Designing a nanobody against the glutathione-dependent formaldehyde-activating enzyme GFA

The binder covers a surface of strands and loops on GFA from Pseudomonadota, where aromatic and small nonpolar side chains lie among charged ones. All structures and binding effects described here come from computation, not measurement.

Target: MTQDYTGSCLCGAIAFELTGDIAAFFLCYCSRCRKGTGSAHAANLFAPDALIYWTRGAEHLRQYQHNNSRHCRSFCPTCASPMPQVQPDCIVIPAGCLDQVPEVPISAGICWSDRAKWVDGIAAADKTDGLPQNHSRR

Starting nanobody: DVQLQASGGGSVQAGGSLRLSCVASQNVSSLIFSGWYRQVPGSQRERVALIAHERLEYAGSVEGRFTISRDNAKNSIYLQMNNLKPEDSAVYYCRAFDYESYWGQGTQVTVSS

Computed backbone of the complex, before any changes:
Amino acid sequence: MTQDYTGSCLCGAIAFELTGDIAAFFLCYCSRCRKGTGSAHAANLFAPDALIYWTRGAEHLRQYQHNNSRHCRSFCPTCASPMPQVQPDCIVIPAGCLDQVPEVPISAGICWSDRAKWVDGIAAADKTDGLPQNHSRR
Amino acid sequence: DVQLQASGGGSVQAGGSLRLSCVASQNVSSLIFSGWYRQVPGSQRERVALIAHERLEYAGSVEGRFTISRDNAKNSIYLQMNNLKPEDSAVYYCRAFDYESYWGQGTQVTVSS
């Protein structure tokens, strides 16, 4: 299924359009992905036959390749937002940089055994509709 | 690197069936995705079927007629092709992706009226 997406970094210096379908949506819990995002996982979309058009700021992109591993990140150096990685045979998109909801469900959580211990508490944690408040009687 | 060996092509009459096989040199269960593509001379390769974890996708032209599957014990990916039509004639290629794409050598499918 061919679809159109738009996205950008937080500061807006980099923007893009993506045309094509998403083949897979994985949440990766390995230590490299946790360190790369500063969070529980990396939420990556894989689009092997999609086309990307950079509508703004492609020349600002920076990439980091971690040693001889498969871990590679593309990002905006101004605001640190992760950006799509253009691989020879696939575009890898951080889900959070898209303006639309991906039309593919989460396929799996991968590298689950390497997850941080605190990840198991996420489902049970309280959810608030904004910043937590220190409720005081007034 | 992943090495892929495709087989199972041949000639059949319209309405017939074929099963394509693709044997991988590494564990197919750890791939990001794998799939089958086809190409008619003078055209670009088009994706026919894809498997990612437990998600299966098909091109609209083959949906309901083709089934992709894998057998992790045999490191193999299959394409069962039923109710074949002349327009299904092409060279079929298997693909495996693990941050790099690996392609089988292709197997010819010819469907006659």
């Amino acid at each position: 299924m061919t679809q159109d997406y738009t996205g950008s970094c937080l500061c807006g210096a980099i923007a893009f359009e993506l045309t094509g379908d998403i083949a897979a949506f994985f949440l990766c819990y390995c230590s490299r992905c946790r360190k790369g995002t500063g969070s529980a996982h990396a939420a990556n979309l894989f689009a092997p036959d999609a086309l990307i058009y950079w509508t703004r700021g492609a020349e600002h992109l920076r990439q980091y390749q971690h040693n001889n591993s498969r871990h590679c990140r593309s990002f905006c150096p101004t605001c640190a937002s992760p950006m799509p990685q253009v691989q020879p045979d696939c575009i890898v998109i951080p889900a959070g940089c898209l303006d639309q909801v991906p039309e593919v469900p989460i396929s799996a959580g991968i590298c689950w055994s390497d997850r941080a211990k605190w990840v198991d508490g996420i489902a049970a944690a309280d959810k608030t509709d904004g910043l937590p408040q220190n409720h005081s009687r007034r | 690197d992943v090495q892929l060996q495709a087989s199972g092509g041949g000639s059949v009459q319209a309405g017939g069936s074929l099963r394509l096989s693709c044997v991988a040199s590494q564990n197919v269960s750890s791939l990001i995705f794998s799939g089958w593509y086809r190409q008619v001379p003078g055209s670009q390769r088009e994706r026919v079927a894809l498997i990612a974890h437990e998600r299966l996708e098909y091109a609209g032209s083959v949906e309901g007629r083709f089934t992709i599957s894998r057998d992790n014990a045999k490191n193999s990916i299959y394409l069962q092709m039923n109710n074949l039509k002349p327009e299904d004639s092409a060279v079929y290629y298997c693909r495996a992706f693990d941050y790099e794409s690996y392609w089988g050598q292709g197997t010819q499918v010819t469907v006659s009226s």

Residues are numbered sequentially along each chain, not by an antibody convention. Each variant is made from, and compared with, the parent sequence, meaning the best design so far. Replacements are always in the binder.

1. Does lysine in place of Ser101 hurt binding? This CDR3 serine rests against the target's Asp89. Prediction: No, it helps, and the variant becomes the parent sequence. Lysine still lies against Asp89, which now also forms a salt bridge with the binder's Arg95 and a hydrogen bond with its Trp103. The benefit may come through these neighbours.

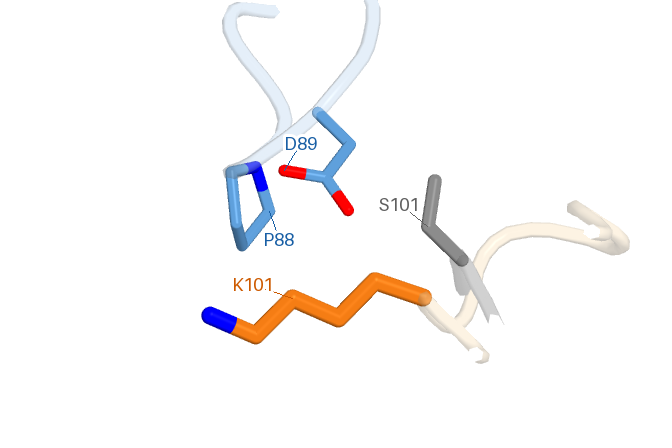
Lysine in place of Ser101 beside the target's Pro88 and Asp89, with the old side chain gray, the new one orange and target residues blue. Here and below, any dashes link polar atoms that lie close in one sampled model; the text follows the consensus of the predictions, so the two can differ.

2. Do glutamate in place of Arg55 and lysine in place of Arg95 make a stronger binder or a weaker one? In CDR2, Arg55 touches the target's Val104 and hydrogen-bonds to its Ala23 backbone. In CDR3, Arg95 meets target Pro48 and pairs with Asp49 and Asp89. Prediction: A much weaker one. Glu55 only grazes target Ser107, while Lys95 holds Asp89 but loses Pro48 and Asp49. Lysine may be unable to span both acids as arginine's broad tip does, though either replacement could be responsible.

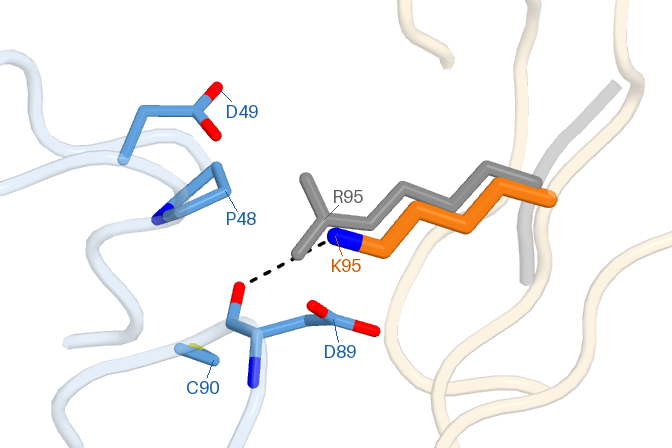
Lysine in place of Arg95, with the target's Pro48, Asp49, Asp89 and Cys90.

3. Is it correct that serine in place of Tyr99 improves on the parent sequence? This CDR3 ring lies against the target's Phe46, Arg70 and Gln87. Prediction: Incorrect; it binds far less well. Serine makes no lasting contact, and the binder's Tyr37, His53 and Arg95 lose interactions too. The ring probably helps seat the whole interface.

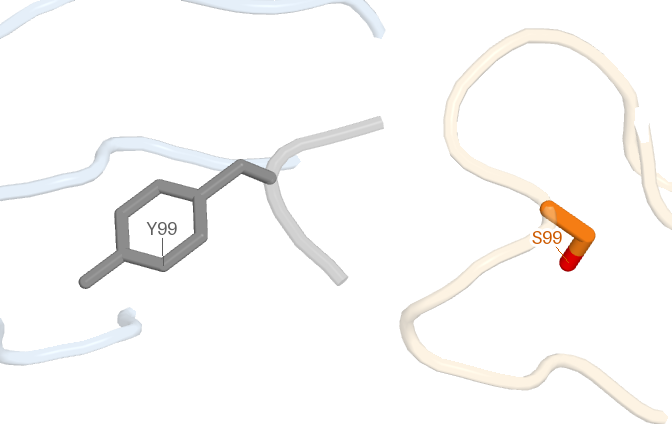
Serine in place of Tyr99, with the old binder overlaid on the new pose and no target residue near enough to draw.

4. Does tryptophan in place of Phe97 hurt binding? This CDR3 phenylalanine sits against the target's Phe46, Gln87 and Cys90. Prediction: No, it helps, and the replacement is kept. Tryptophan retains those partners, reaches target Val92 and hydrogen-bonds to the Pro88 backbone. Its larger ring likely fills the site better, and it brings an NH donor that phenylalanine lacks.

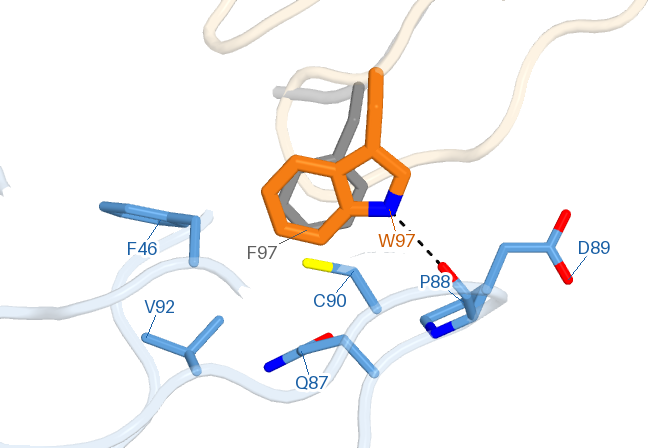
Tryptophan in place of Phe97, among the target's Phe46, Gln87, Pro88, Asp89, Cys90 and Val92.

5. Does glutamate in place of Asp98 give a stronger binder or a weaker one? This CDR3 aspartate holds the target's Arg70 by a salt bridge and a backbone hydrogen bond. Prediction: A far weaker one. Glutamate has no steady partner, and neighbouring Trp97 loses target Gln87. The charge is unchanged, so the extra methylene presumably spoils the geometry.

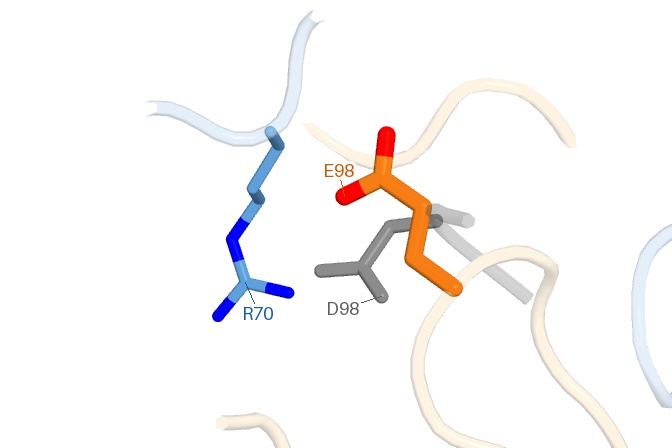
Glutamate in place of Asp98, with the target's Arg70.

6. Is it correct that proline in place of Ile32 outperforms the parent sequence? This CDR1 isoleucine nestles against the target's Phe26 and Phe46. Prediction: Incorrect; it falls far short. The complex cannot be modelled reliably, so there are no new contacts to interpret. Proline might distort the loop as well as remove a good hydrophobic fit.

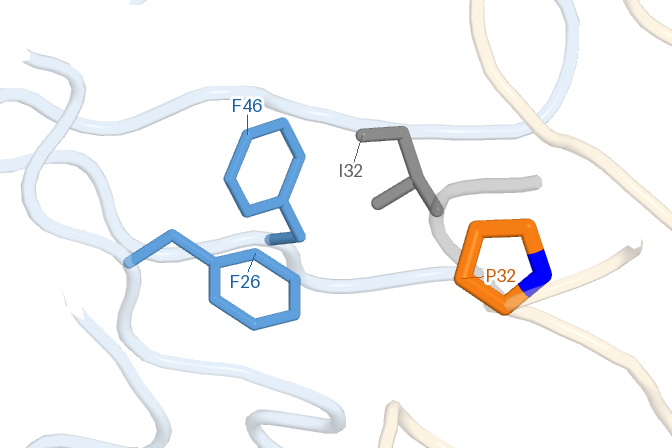
Proline in place of Ile32, overlaid on the earlier design's pose beside the target's Phe26 and Phe46.

7. Does arginine in place of Lys101 hurt binding? In the current parent sequence, lysine touches the target's Pro88 and Asp89. Prediction: No, binding is essentially unchanged, and lysine stays. Arginine keeps both contacts and forms a salt bridge with Asp89, but the binder's Arg95 loses its own. One bridge seems simply to be traded for another.

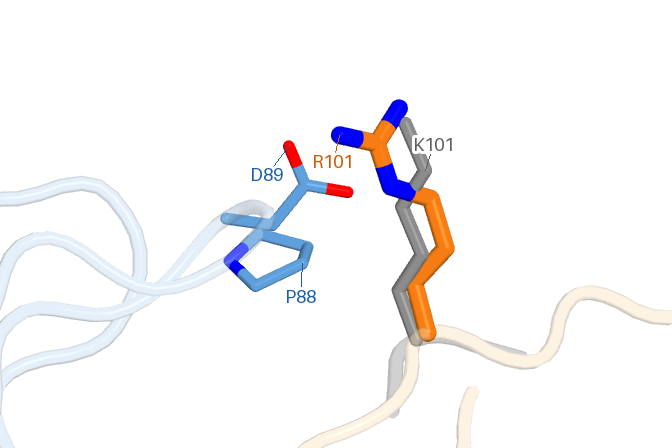
Arginine in place of Lys101, with the target's Pro88 and Asp89.

8. Does asparagine in place of Lys101 yield a stronger binder or a weaker one? The lysine, again, lies along the target's Pro88 and Asp89. Prediction: A stronger one, which becomes the parent sequence. Asparagine touches both and hydrogen-bonds to Asp89, although that acid loses its salt bridge to Arg95 and its bond to Trp103. A well-placed amide apparently counts for more here than positive charge.

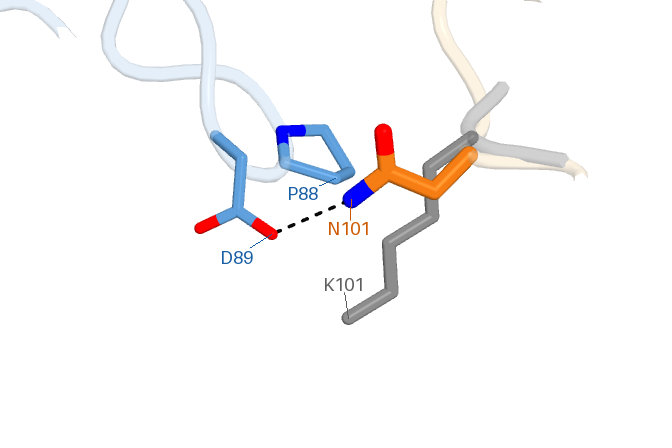
Asparagine in place of Lys101, with the target's Pro88 and Asp89.

9. Is it correct that lysine in place of Arg55, together with aspartate in place of Tyr99, beats the parent sequence? Arg55 touches the target's Val104, and Tyr99 covers its Phe46, Arg70, Gln87 and Val92. Prediction: Incorrect; it underperforms badly. Lys55 hydrogen-bonds to the target's Ile22 backbone instead, and Asp99 merely brushes Arg70, Gln87 and Pro88. Losing the ring is a plausible cause, given variant 3, but the two effects cannot be separated.

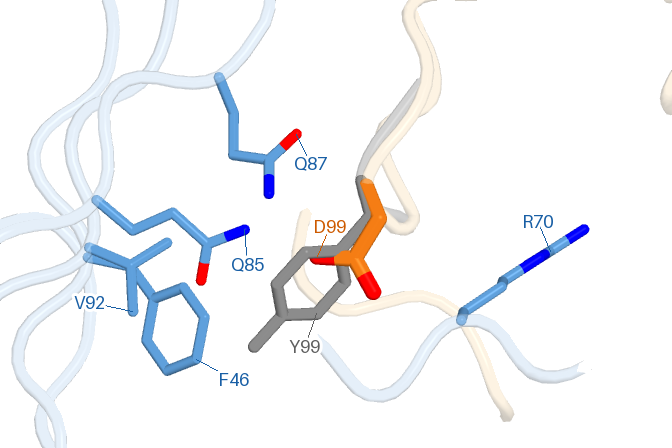
Aspartate in place of Tyr99, with the target's Phe46, Arg70, Gln85, Gln87 and Val92.

10. Does tyrosine in place of Arg55 hurt binding? The arginine leans on the target's Val104. Prediction: Yes, it hurts, and arginine stays. Tyrosine settles against target Pro105 and Ser107 instead. Arginine's flexible reach or its charge may suit this spot better, but the contacts do not settle why.

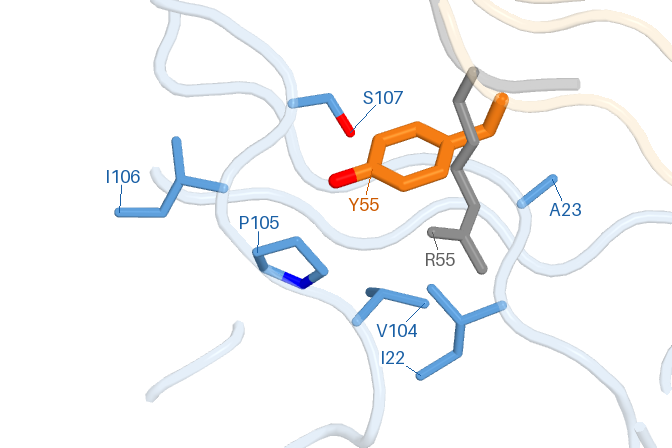
Tyrosine in place of Arg55, with the target's Ile22, Ala23 and Val104 through Ser107.

11. Does threonine in place of Trp97 make a stronger binder or a weaker one? The tryptophan engages the target's Phe46, Gln87, Cys90 and Pro88 backbone. Prediction: A much weaker one. Threonine keeps no stable contact, and the binder's Arg47 and Leu50 let go of Pro48. It is probably too small to fill the space that either aromatic ring occupied.

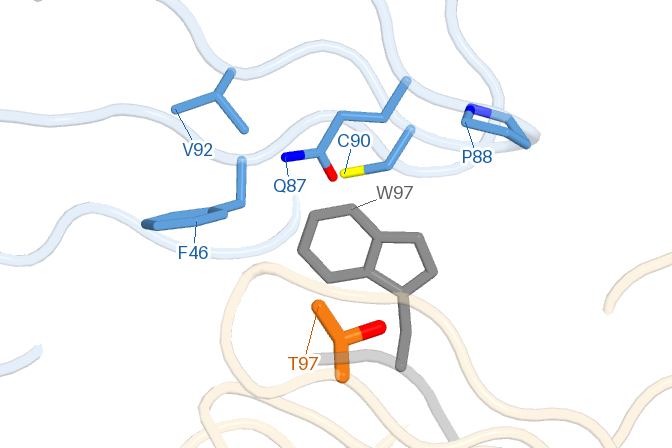
Threonine in place of Trp97, with the target's Phe46, Gln87, Pro88, Cys90 and Val92.

12. Is it correct that serine in place of Asn101 outperforms the parent sequence? Asparagine touches the target's Pro88 and hydrogen-bonds to its Asp89. Prediction: Incorrect; it underperforms. Serine still bonds to Asp89 but misses Pro88. Lysine, arginine and asparagine can all reach that proline, which suggests that serine is too short.

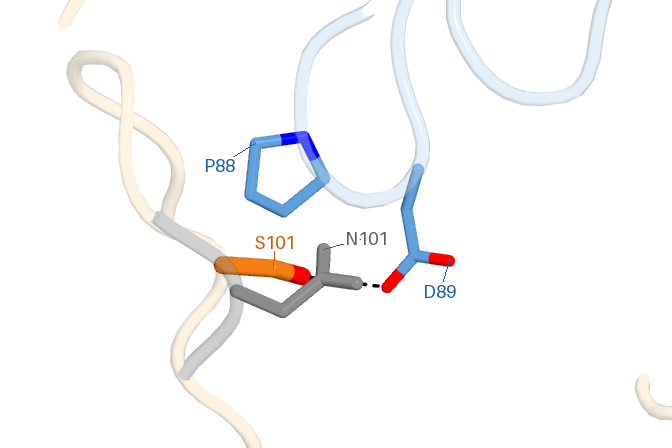
Serine in place of Asn101, with the target's Pro88 and Asp89.

13. Do lysine in place of Glu54 and glycine in place of Trp97 hurt binding? Glu54, in CDR2, has no regular target partner, while Trp97 meets the target's Phe46, Gln87, Pro88 and Cys90. Prediction: Yes, severely. Neither new residue holds the target, and surrounding contacts rearrange. The missing ring is the likelier cause, as in variant 11, although Lys54 is not tested alone.

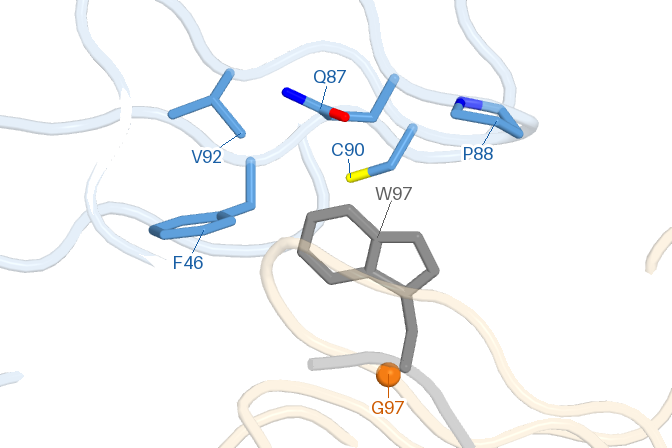
Glycine in place of Trp97, with the target's Phe46, Gln87, Pro88, Cys90 and Val92.

14. Do phenylalanine in place of Leu31 and methionine in place of Glu57 give a stronger binder or a weaker one? Leu31, in CDR1, makes no steady contact, and Glu57, in CDR2, skims the target's Ile22 and Ala23. Prediction: A stronger one, and both replacements are kept. Phe31 also lacks a steady partner, Met57 lies against target Asp21 and Ala23, and the binder's Tyr102 gains a hydrogen bond to Arg70. Removing a negative charge near Asp21 may help, but neither replacement can be credited alone.

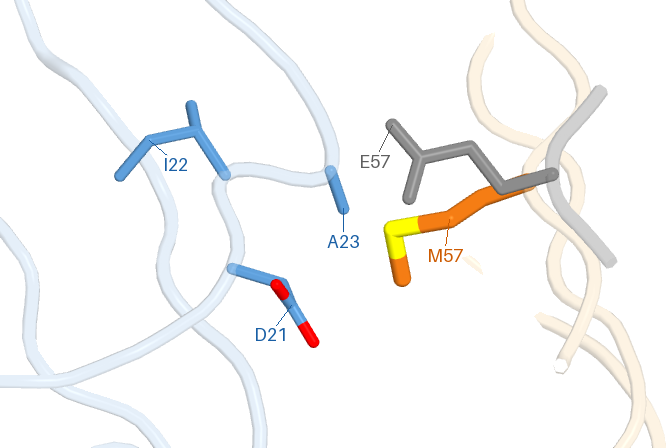
Methionine in place of Glu57, with the target's Asp21, Ile22 and Ala23.

15. Is it correct that leucine in place of Tyr102 surpasses the parent sequence? This CDR3 tyrosine hydrogen-bonds to the target's Arg70. Prediction: Incorrect; performance is on par, and tyrosine stays. Leucine makes no lasting contact, so that hydrogen bond appears to contribute little.

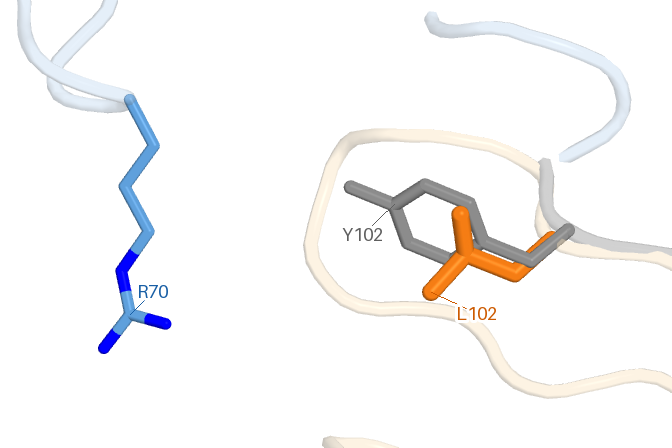
Leucine in place of Tyr102, with the target's Arg70.

The best design is variant 14, which carries Phe31, Met57, Trp97 and Asn101. Its interface is modelled with confidence, and it is predicted to bind far better than the starting nanobody.

Final sequence: DVQLQASGGGSVQAGGSLRLSCVASQNVSSFIFSGWYRQVPGSQRERVALIAHERLMYAGSVEGRFTISRDNAKNSIYLQMNNLKPEDSAVYYCRAWDYENYWGQGTQVTVSS

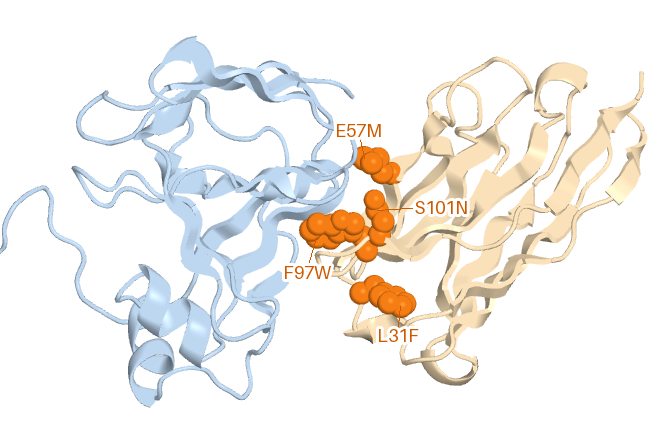
The final complex, with the target pale blue, the binder pale orange and side chains that differ from the start as orange spheres.

What does this target want from a binder? The predictions favor large aromatics at binder positions 97 and 99, with tryptophan best of those tried at 97, against the target's Phe46 and Gln87, and hydrophobic Ile32 beside its Phe26 and Phe46. Around that core, they favor Asp98 facing target Arg70, and Asn101 reaching target Pro88 and Asp89. Arg55 near target Val104 is worth keeping, as probably is Arg95 between Asp49 and Asp89. Met57 near target Asp21 is supported only in combination with Phe31, and position 102 tolerates leucine. The predictions argue against small residues at 97 or 99, proline at 32, and glutamate at 98, even though it preserves the charge.